# Substitutions in a nanobody against a BrnT family toxin

The target is a bacterial BrnT family toxin.

Target sequence: MRIVDIIWRPEIIDKLSWKHGVTAEEVDQVLFGHPLFRKVQKGQIPGENVYAAFGRTESGRYLTVFFIYKQSREALVLTARDMDSSERKAYERR

Starting nanobody, numbered sequentially like the target: QVQLQESGGGLVQAGGSLRLSCAASGSISSFLLMGWYRQAPGKEREFVATINKRGSTDYADSVKGRFTISRDNAKNTVYLQMNSLKPEDTAVYYCAVYDVRLARLTGSGYYWGQGTQVTVSS

This is the structural model for those sequences.
């Protein structure tokens, strides 16, 4: 999967900060680093499914990022949080 | 600390064009999302346009096809080219920049400029 940019919605930036303690910069670091991608559900638009990206920030934080992968190859970020233990184990085995 | 300075506002006839500029200076760790908002007298501040780090854009429906946002990452500057201006575009236009340090401190990461007046006469 190749991501050319992130589409940010201001309300998502606020939610990440207030609800999950995650910055948009941390999400950028994960998506443009070396993440593990997995499809998590079909989207409503053909070819635009929901994915998870598992990766580490530059500070070493383990994040799961949920996004719509658009036909334009842009990532529309929906949410992000710290990995749970099973996600971290799966990420470390890759 | 980020300082934002807008320029390029003024008085213009309907159908005319203006180009706004916003130079960002100070301690700049990232510019992931830059944009323009506007506020007419007696109204709430409304979204106009944003541009993401790598050039992806979004526009309010009222300005699509007439306004173009762009950025120069080397100069930390965002631009708004406004064409086919209408009297309803009259407002103070504000530059906005997302800063991760402000987001971590306050939960909302937007710095705002002082604004530049755009007046479109009929």
């Amino acid at each position: 999967m190749r991501i050319v940019d992130i589409i940010w919605r201001p309300e998502i930036i606020d939610k990440l900060s207030w609800k999950h303690g995650v910055t948009a910069e941390e999400v950028d670091q994960v998506l443009f680093g070396h993440p593990l991608f997995r499809k998590v559900q079909k989207g409503q638009i053909p070819g635009e499914n929901v994915y998870a990206a598992f990766g580490r920030t530059e500070s070493g934080r383990y994040l799961t990022v949920f996004f719509i992968y658009k036909q334009s190859r842009e990532a529309l970020v929906l949410t992000a949080r710290d990995m749970d233990s099973s996600e971290r184990k799966a990420y470390e085995r890759r | 600390q980020v300082q934002l300075q807008e320029s390029g506002g003024g008085l213009v006839q309907a159908g005319g064009s203006l180009r706004l500029s916003c130079a960002a200076s100070g301690s700049i760790s990232s510019f992931l999302l830059m944009g323009w908002y506007r506020q007419a007298p007696g109204k709430e501040r409304e979204f106009v346009a944003t541009i993401n780090k790598r050039g992806s854009t979004d526009y309010a429906d009222s300005v699509k096809g007439r306004f173009t946002i762009s950025r120069d990452n080397a100069k930390n500057t965002v631009y708004l080219q406004m064409n086919s201006l209408k009297p309803e575009d009259t407002a103070v236009y504000y530059c906005a920049v997302y800063d991760v340090r402000l987001a971590r401190l306050t939960g909302s990461g937007y710095y705002w400029g002082q604004g530049t007046q755009v007046t479109v006469s009929s």

All structures and all gains or losses in binding described here are computed, and none has been checked by experiment.

## S56T

Ser56, in the binder's CDR2, hydrogen-bonds to target Asp5 and Glu74. Can threonine do the same job?

Predicted binding is much weaker, and the variant has no reliable pose. Threonine keeps the hydroxyl, so its branching methyl may be what fits poorly.

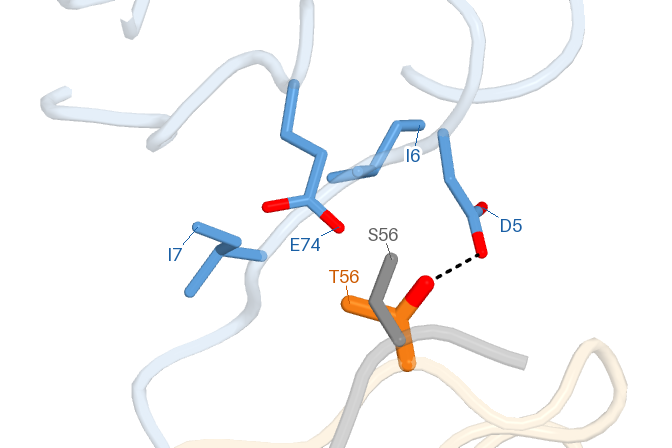
S56T near target Asp5, Ile6, Ile7 and Glu74, with the old side chain gray, the new one orange and target residues blue. Dashes in these pictures mark polar contacts in a single prediction; the description keeps to bonds found in a majority of the models.

## G107N

Gly107 in CDR3 only grazes target Asp14, Ser17 and Trp18. What does asparagine change?

The variant is more likely to bind, by the model, and becomes the incumbent, the design that later variants build on and are compared with. Asn107 rests against target Trp18, perhaps adding surface that glycine cannot supply.

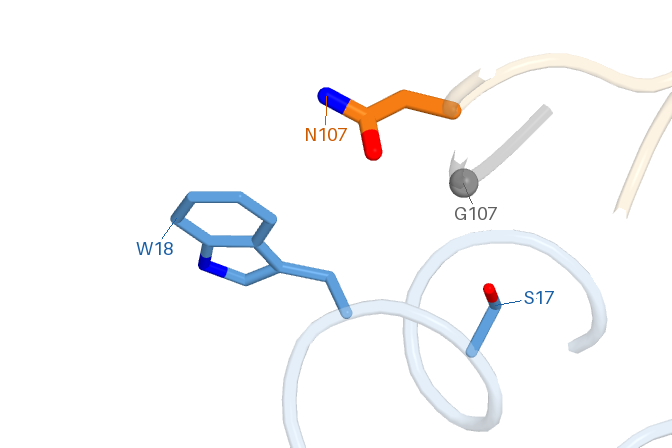
G107N beside target Ser17 and Trp18.

## L33W

Leu33 in CDR1 lies against target Trp8. How does tryptophan compare?

Predicted binding weakens. The ring reaches target Pro10 and Ile13 as well as Trp8, so the contacts do not explain the loss; its bulk may strain the fit.

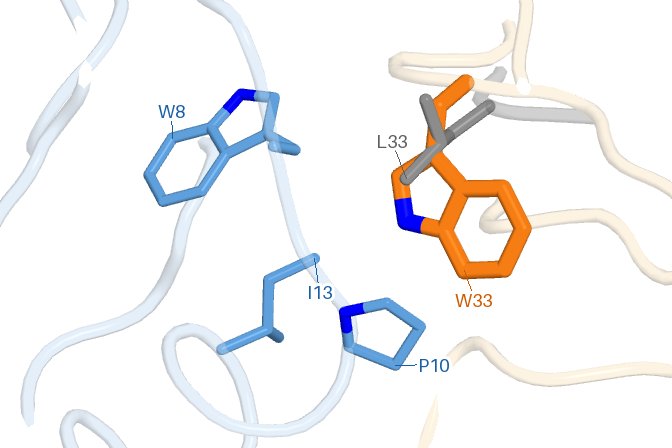
L33W among target Trp8, Pro10 and Ile13.

## D58Y

Asp58 in CDR2 touches target Ile7 and forms a salt bridge with Arg9. What happens with tyrosine?

Predicted binding is stronger, and D58Y joins the incumbent. Tyr58 lies across target Ile7, Arg9 and Pro10 and hydrogen-bonds to Arg9, while the binder's Asn52 and Ser56 rearrange their hydrogen bonds. Covering this largely nonpolar surface seems worth more than the charge pair.

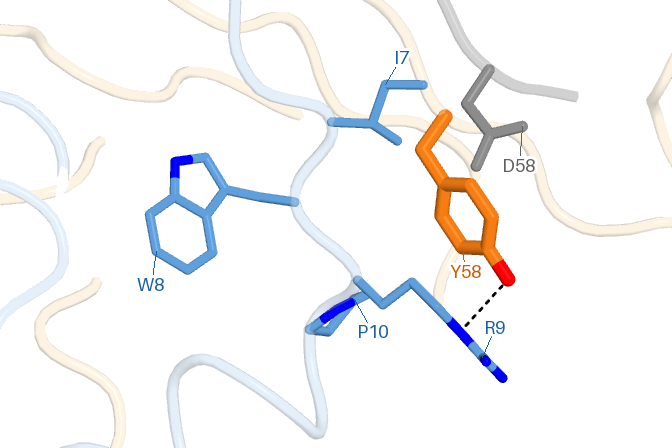
D58Y with target Ile7, Trp8, Arg9 and Pro10.

## L32Q

Leu32 in CDR1 sits against target Ala24, Glu25 and Asp28. Does a switch to polar glutamine matter?

Predicted binding is about the same, and the incumbent stays. Gln32 makes no lasting contact, which suggests leucine's packing contributes little.

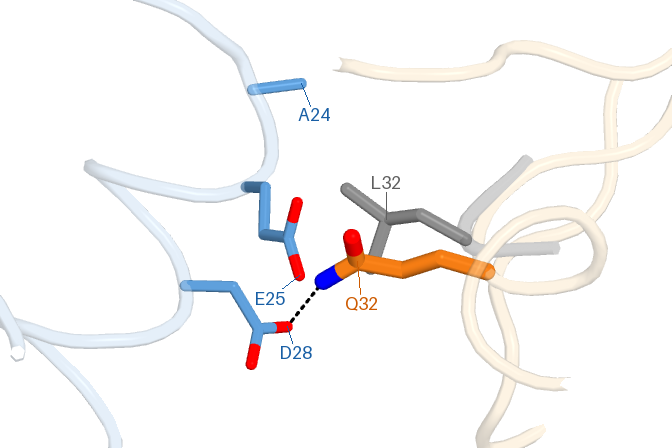
L32Q near target Ala24, Glu25 and Asp28.

## R54F

Arg54 in CDR2 forms salt bridges with target Asp5 and Asp28, packs against Asp5 and Phe32, and hydrogen-bonds to Asp5 through its backbone. How does phenylalanine fare?

By the model, the variant is far less likely to bind, and its placement is uncertain. A ring might suit target Phe32, but it offers the aspartates no countercharge.

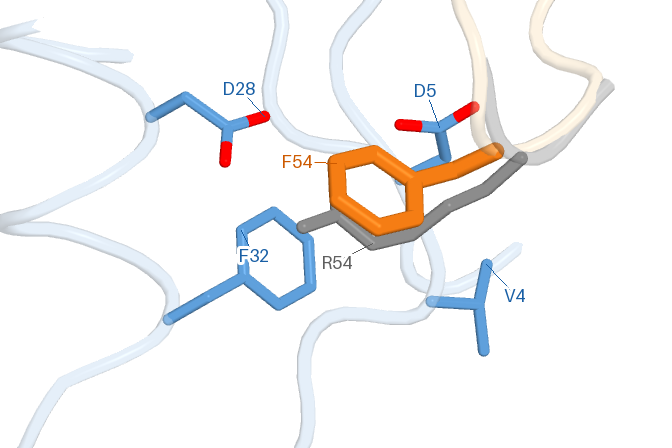
R54F laid onto the incumbent's pose, with target Val4, Asp5, Asp28 and Phe32.

## N52Y

Asn52 in CDR2 touches target Asp5 and Trp8 and hydrogen-bonds to Asp5 and the Ile6 backbone. What does tyrosine do here?

Predicted binding holds roughly level, so asparagine remains. Tyr52 contacts target Ile6, Trp8 and Asp28 and hydrogen-bonds to Asp28, while binder Ser56 regains a bond to Asp5. The exchange appears even.

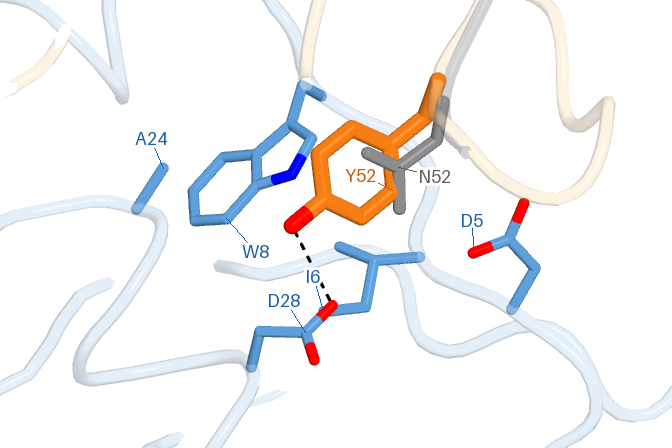
N52Y among target Asp5, Ile6, Trp8, Ala24 and Asp28.

## R54G

Binder Arg54 engages target Asp5, Asp28 and Phe32. What follows if glycine leaves only the backbone?

Predicted binding is far weaker. The backbone bond to target Asp5 survives, but both salt bridges and the packing vanish, and binder Tyr98 loses its bond to the target's Ala24 backbone. The arginine side chain itself seems to matter.

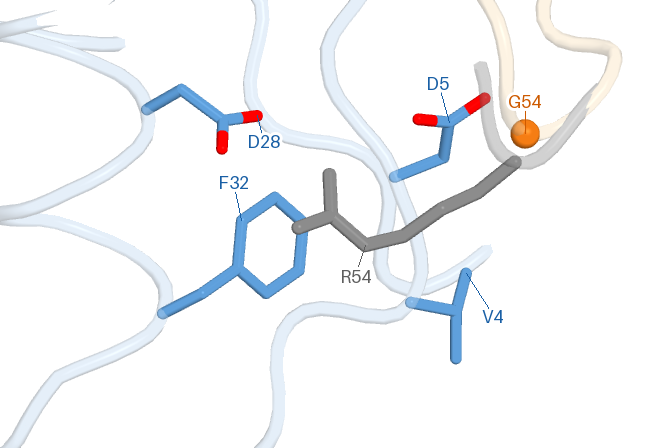
R54G with target Val4, Asp5, Asp28 and Phe32.

## Y58R

Binder Tyr58 covers target Ile7, Arg9 and Pro10, with a hydrogen bond to Arg9. Can arginine take its place?

The model finds this variant much less likely to bind and gives it no dependable pose. Losing the ring while putting a positive charge beside target Arg9 is a plausible cause.

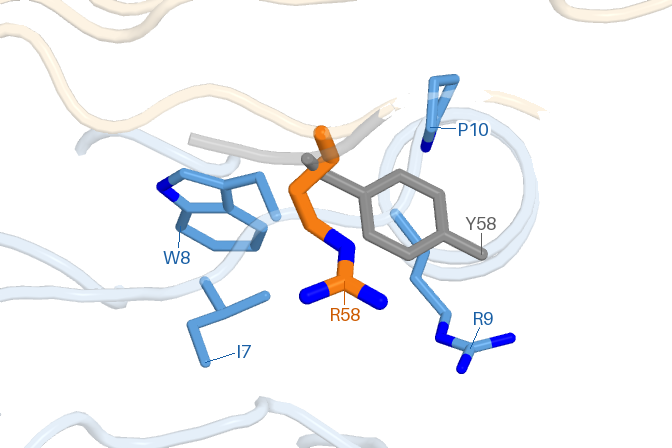
Y58R beside target Ile7, Trp8, Arg9 and Pro10.

## G55P

Gly55 in CDR2 makes a backbone hydrogen bond to target Asp5. What is the effect of proline?

Binding is predicted to be weaker. Pro55 only brushes target Asp5, probably because proline has no backbone NH to donate and restricts the loop's shape.

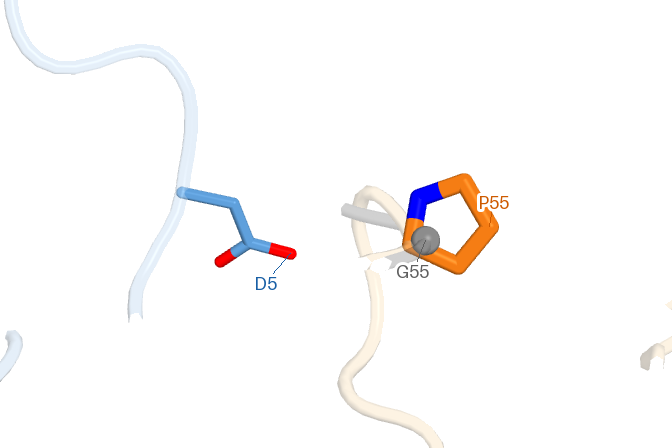
G55P next to target Asp5.

## R54H

Binder Arg54 pairs with target Asp5 and Asp28 and leans on Phe32. Can histidine stand in?

Predicted binding falls sharply, with no trustworthy pose. Histidine is shorter and mostly uncharged at neutral pH, so it is unlikely to bridge both aspartates.

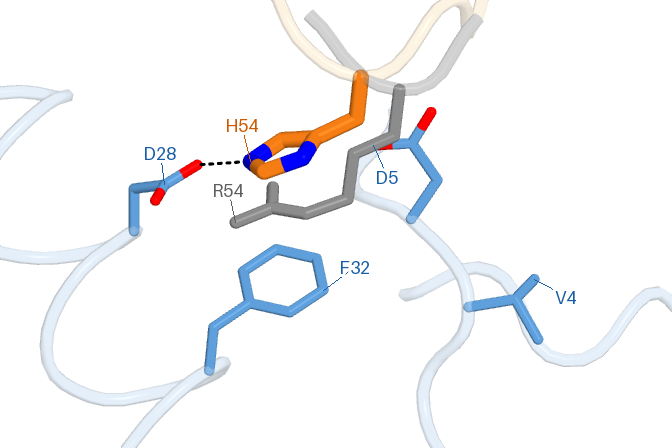
R54H with target Val4, Asp5, Asp28 and Phe32.

## V100G

Val100 in CDR3 presses against target Glu25. What comes of reducing it to glycine?

The variant is more likely to bind, by the model, and is the new incumbent. Target Glu25 now hydrogen-bonds to the binder's Gly100 backbone, Ser29 and Ser30. Removing valine apparently lets the carboxylate reach polar partners, outweighing its new proximity to binder Asp99 and the loss of binder Lys53's salt bridge to target Asp28.

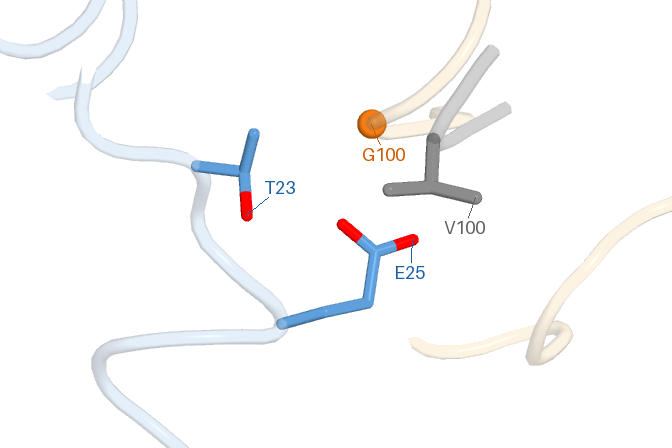
V100G near target Thr23 and Glu25.

## Y58N

In this incumbent, binder Tyr58 still lies on target Ile7, Arg9 and Pro10. How does asparagine compare?

Predicted binding is weaker. Asn58 hydrogen-bonds to the target's Trp8 backbone but gives up the packing, and binder Asn52 and Ser56 each lose some too. This again suggests that the ring's broad surface is what counts.

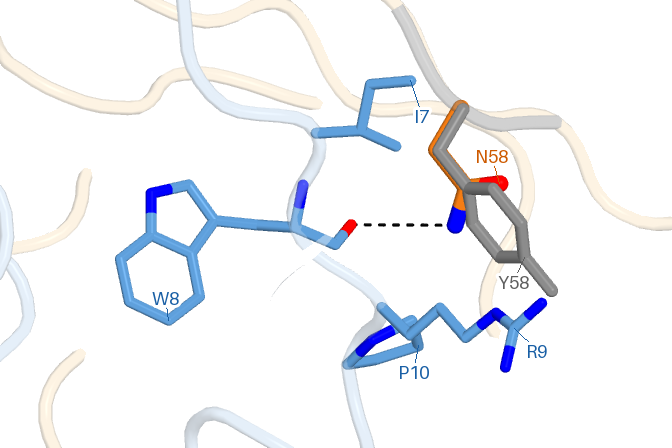
Y58N with target Ile7, Trp8, Arg9 and Pro10.

## K53R

Lys53 in CDR2 now only skims target Asp5. What does arginine change?

The variant is less likely to bind, by the model. Arg53 forms salt bridges with target Glu25 and Asp28, and binder Arg101 also pairs with Glu25, but binder Ser29, Ser30 and Leu32 lose contact with that glutamate. The new pairs may displace a better arrangement.

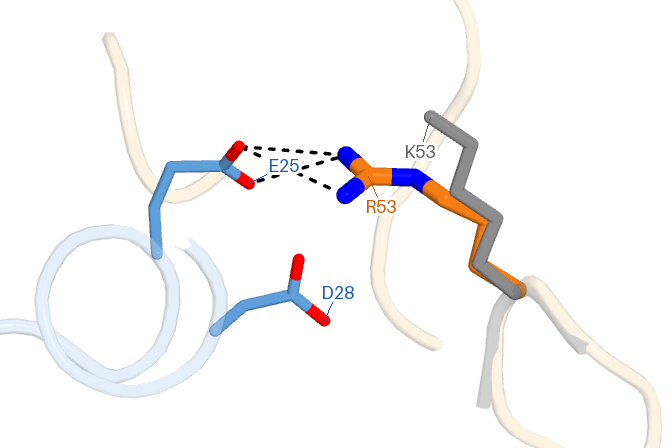
K53R near target Glu25 and Asp28.

## N107Y

Binder Asn107 no longer touches the target consistently. Does tyrosine make a difference?

Predicted binding is essentially unchanged, and asparagine stays. Tyr107 settles against target Ser17 and Trp18 without evident benefit, so packing alone may not explain the earlier gain from G107N.

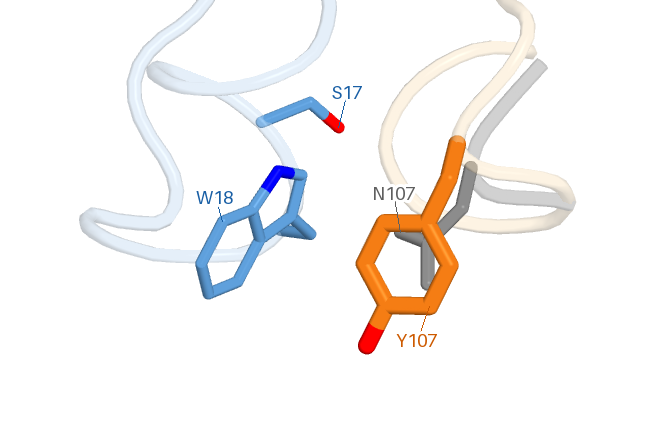
N107Y beside target Ser17 and Trp18.

## A103S

Ala103 in CDR3 makes glancing contact with target Ser17. What does serine's hydroxyl do?

Predicted binding weakens. Ser103 finds no steady partner, and binder Ser29 and Tyr98 lose contacts at target Ala24 and Glu25, although binder Lys53 and Arg104 gain others. The cost may be indirect, through a shift in the pose.

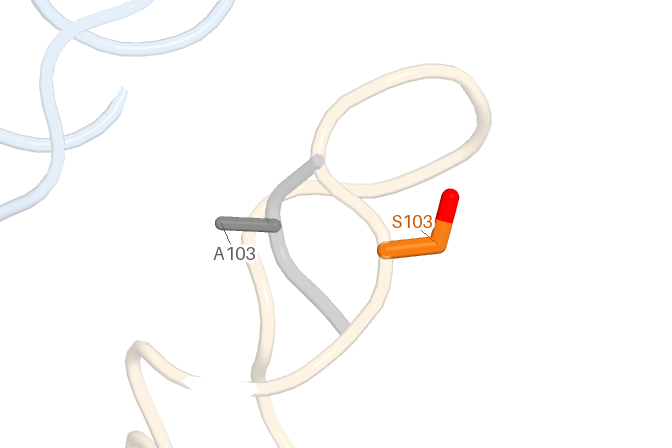
A103S with the old binder laid onto the new pose and no target residue close enough to draw.

## S29D

Ser29 in CDR1 hydrogen-bonds to target Glu25. How does aspartate fare?

The variant is about as likely to bind, by the model, and is not adopted. Asp29 has no stable target contact, so this one hydrogen bond looks dispensable.

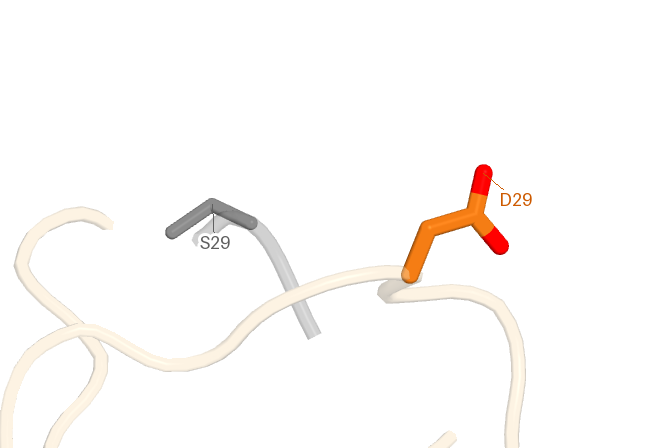
S29D with the old binder laid onto the new pose and no target residue within drawing range.

## S56K

Binder Ser56 nestles against target Asp5 and Glu74, hydrogen-bonding to both. What happens with lysine between these acids?

Predicted binding is weaker. Lys56 forms a salt bridge with target Glu74 and touches Asp5 and Ile7, but it and binder Arg54 lose their backbone bonds to Asp5, and binder Asn52 loses its packing. As with threonine, anything larger than serine may disturb the loop.

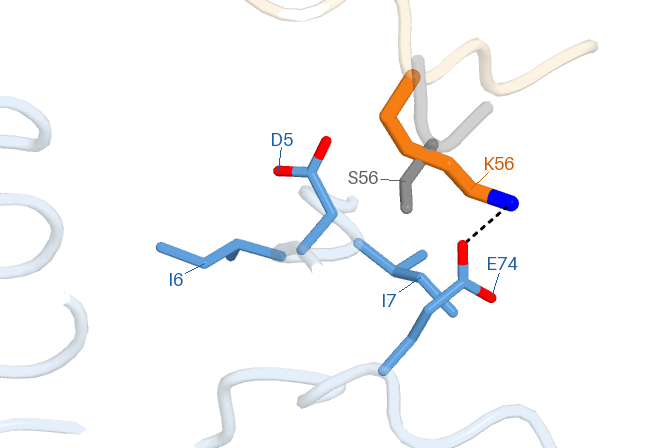
S56K among target Asp5, Ile6, Ile7 and Glu74.

## R54W

Binder Arg54 still spans target Asp5 and Asp28 and touches Phe32. Can tryptophan fill that space?

By the model, binding is far less likely, and no convincing pose emerges. Replacements large and small all fare badly here, which points to arginine's charge and reach.

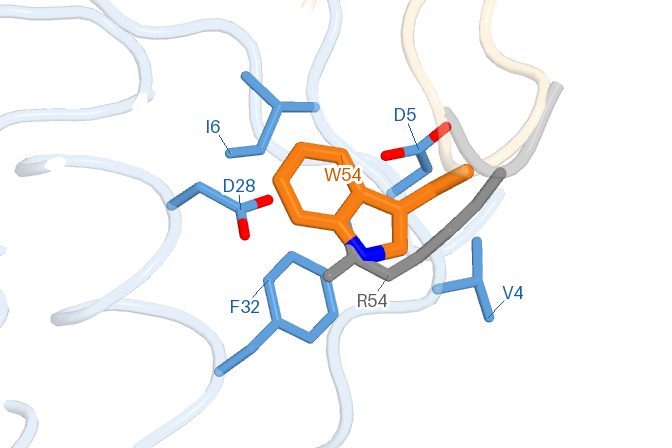
R54W laid onto the incumbent's pose, with target Val4, Asp5, Ile6, Asp28 and Phe32.

## The resulting design

The best design carries G107N, D58Y and V100G. Its predicted binding is far stronger than the starting nanobody's, and its interface is modelled with confidence.

Final sequence: QVQLQESGGGLVQAGGSLRLSCAASGSISSFLLMGWYRQAPGKEREFVATINKRGSTYYADSVKGRFTISRDNAKNTVYLQMNSLKPEDTAVYYCAVYDGRLARLTNSGYYWGQGTQVTVSS

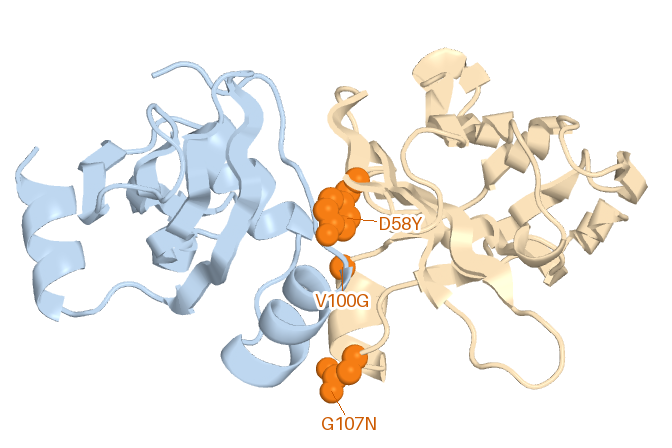
The final complex, with the target pale blue, the binder pale orange and side chains that differ from the start as orange spheres.

## What this target wants

The predictions favor a CDR2 fitted closely around target Asp5. That means arginine at binder position 54 to pair with target Asp5 and Asp28, glycine at 55 for its backbone bond, and a small serine at 56 beside target Glu74. At binder position 58, they favor tyrosine's ring over target Ile7, Arg9 and Pro10.

They also favor glycine at binder position 100, leaving room for hydrogen bonds to target Glu25, and leucine over tryptophan at 33, against target Trp8. Asparagine or tyrosine serves at 107, and positions 29, 32 and 52 each tolerate the alternative tried. Binder Tyr98 and Arg104 also contact the target but are untested.

The predictions argue against replacing binder Arg54, enlarging Ser56, or introducing proline at 55, a positive charge at 58, arginine at 53 or serine at 103. An extra salt bridge or contact is no assurance of stronger predicted binding, especially when it displaces its neighbors' interactions.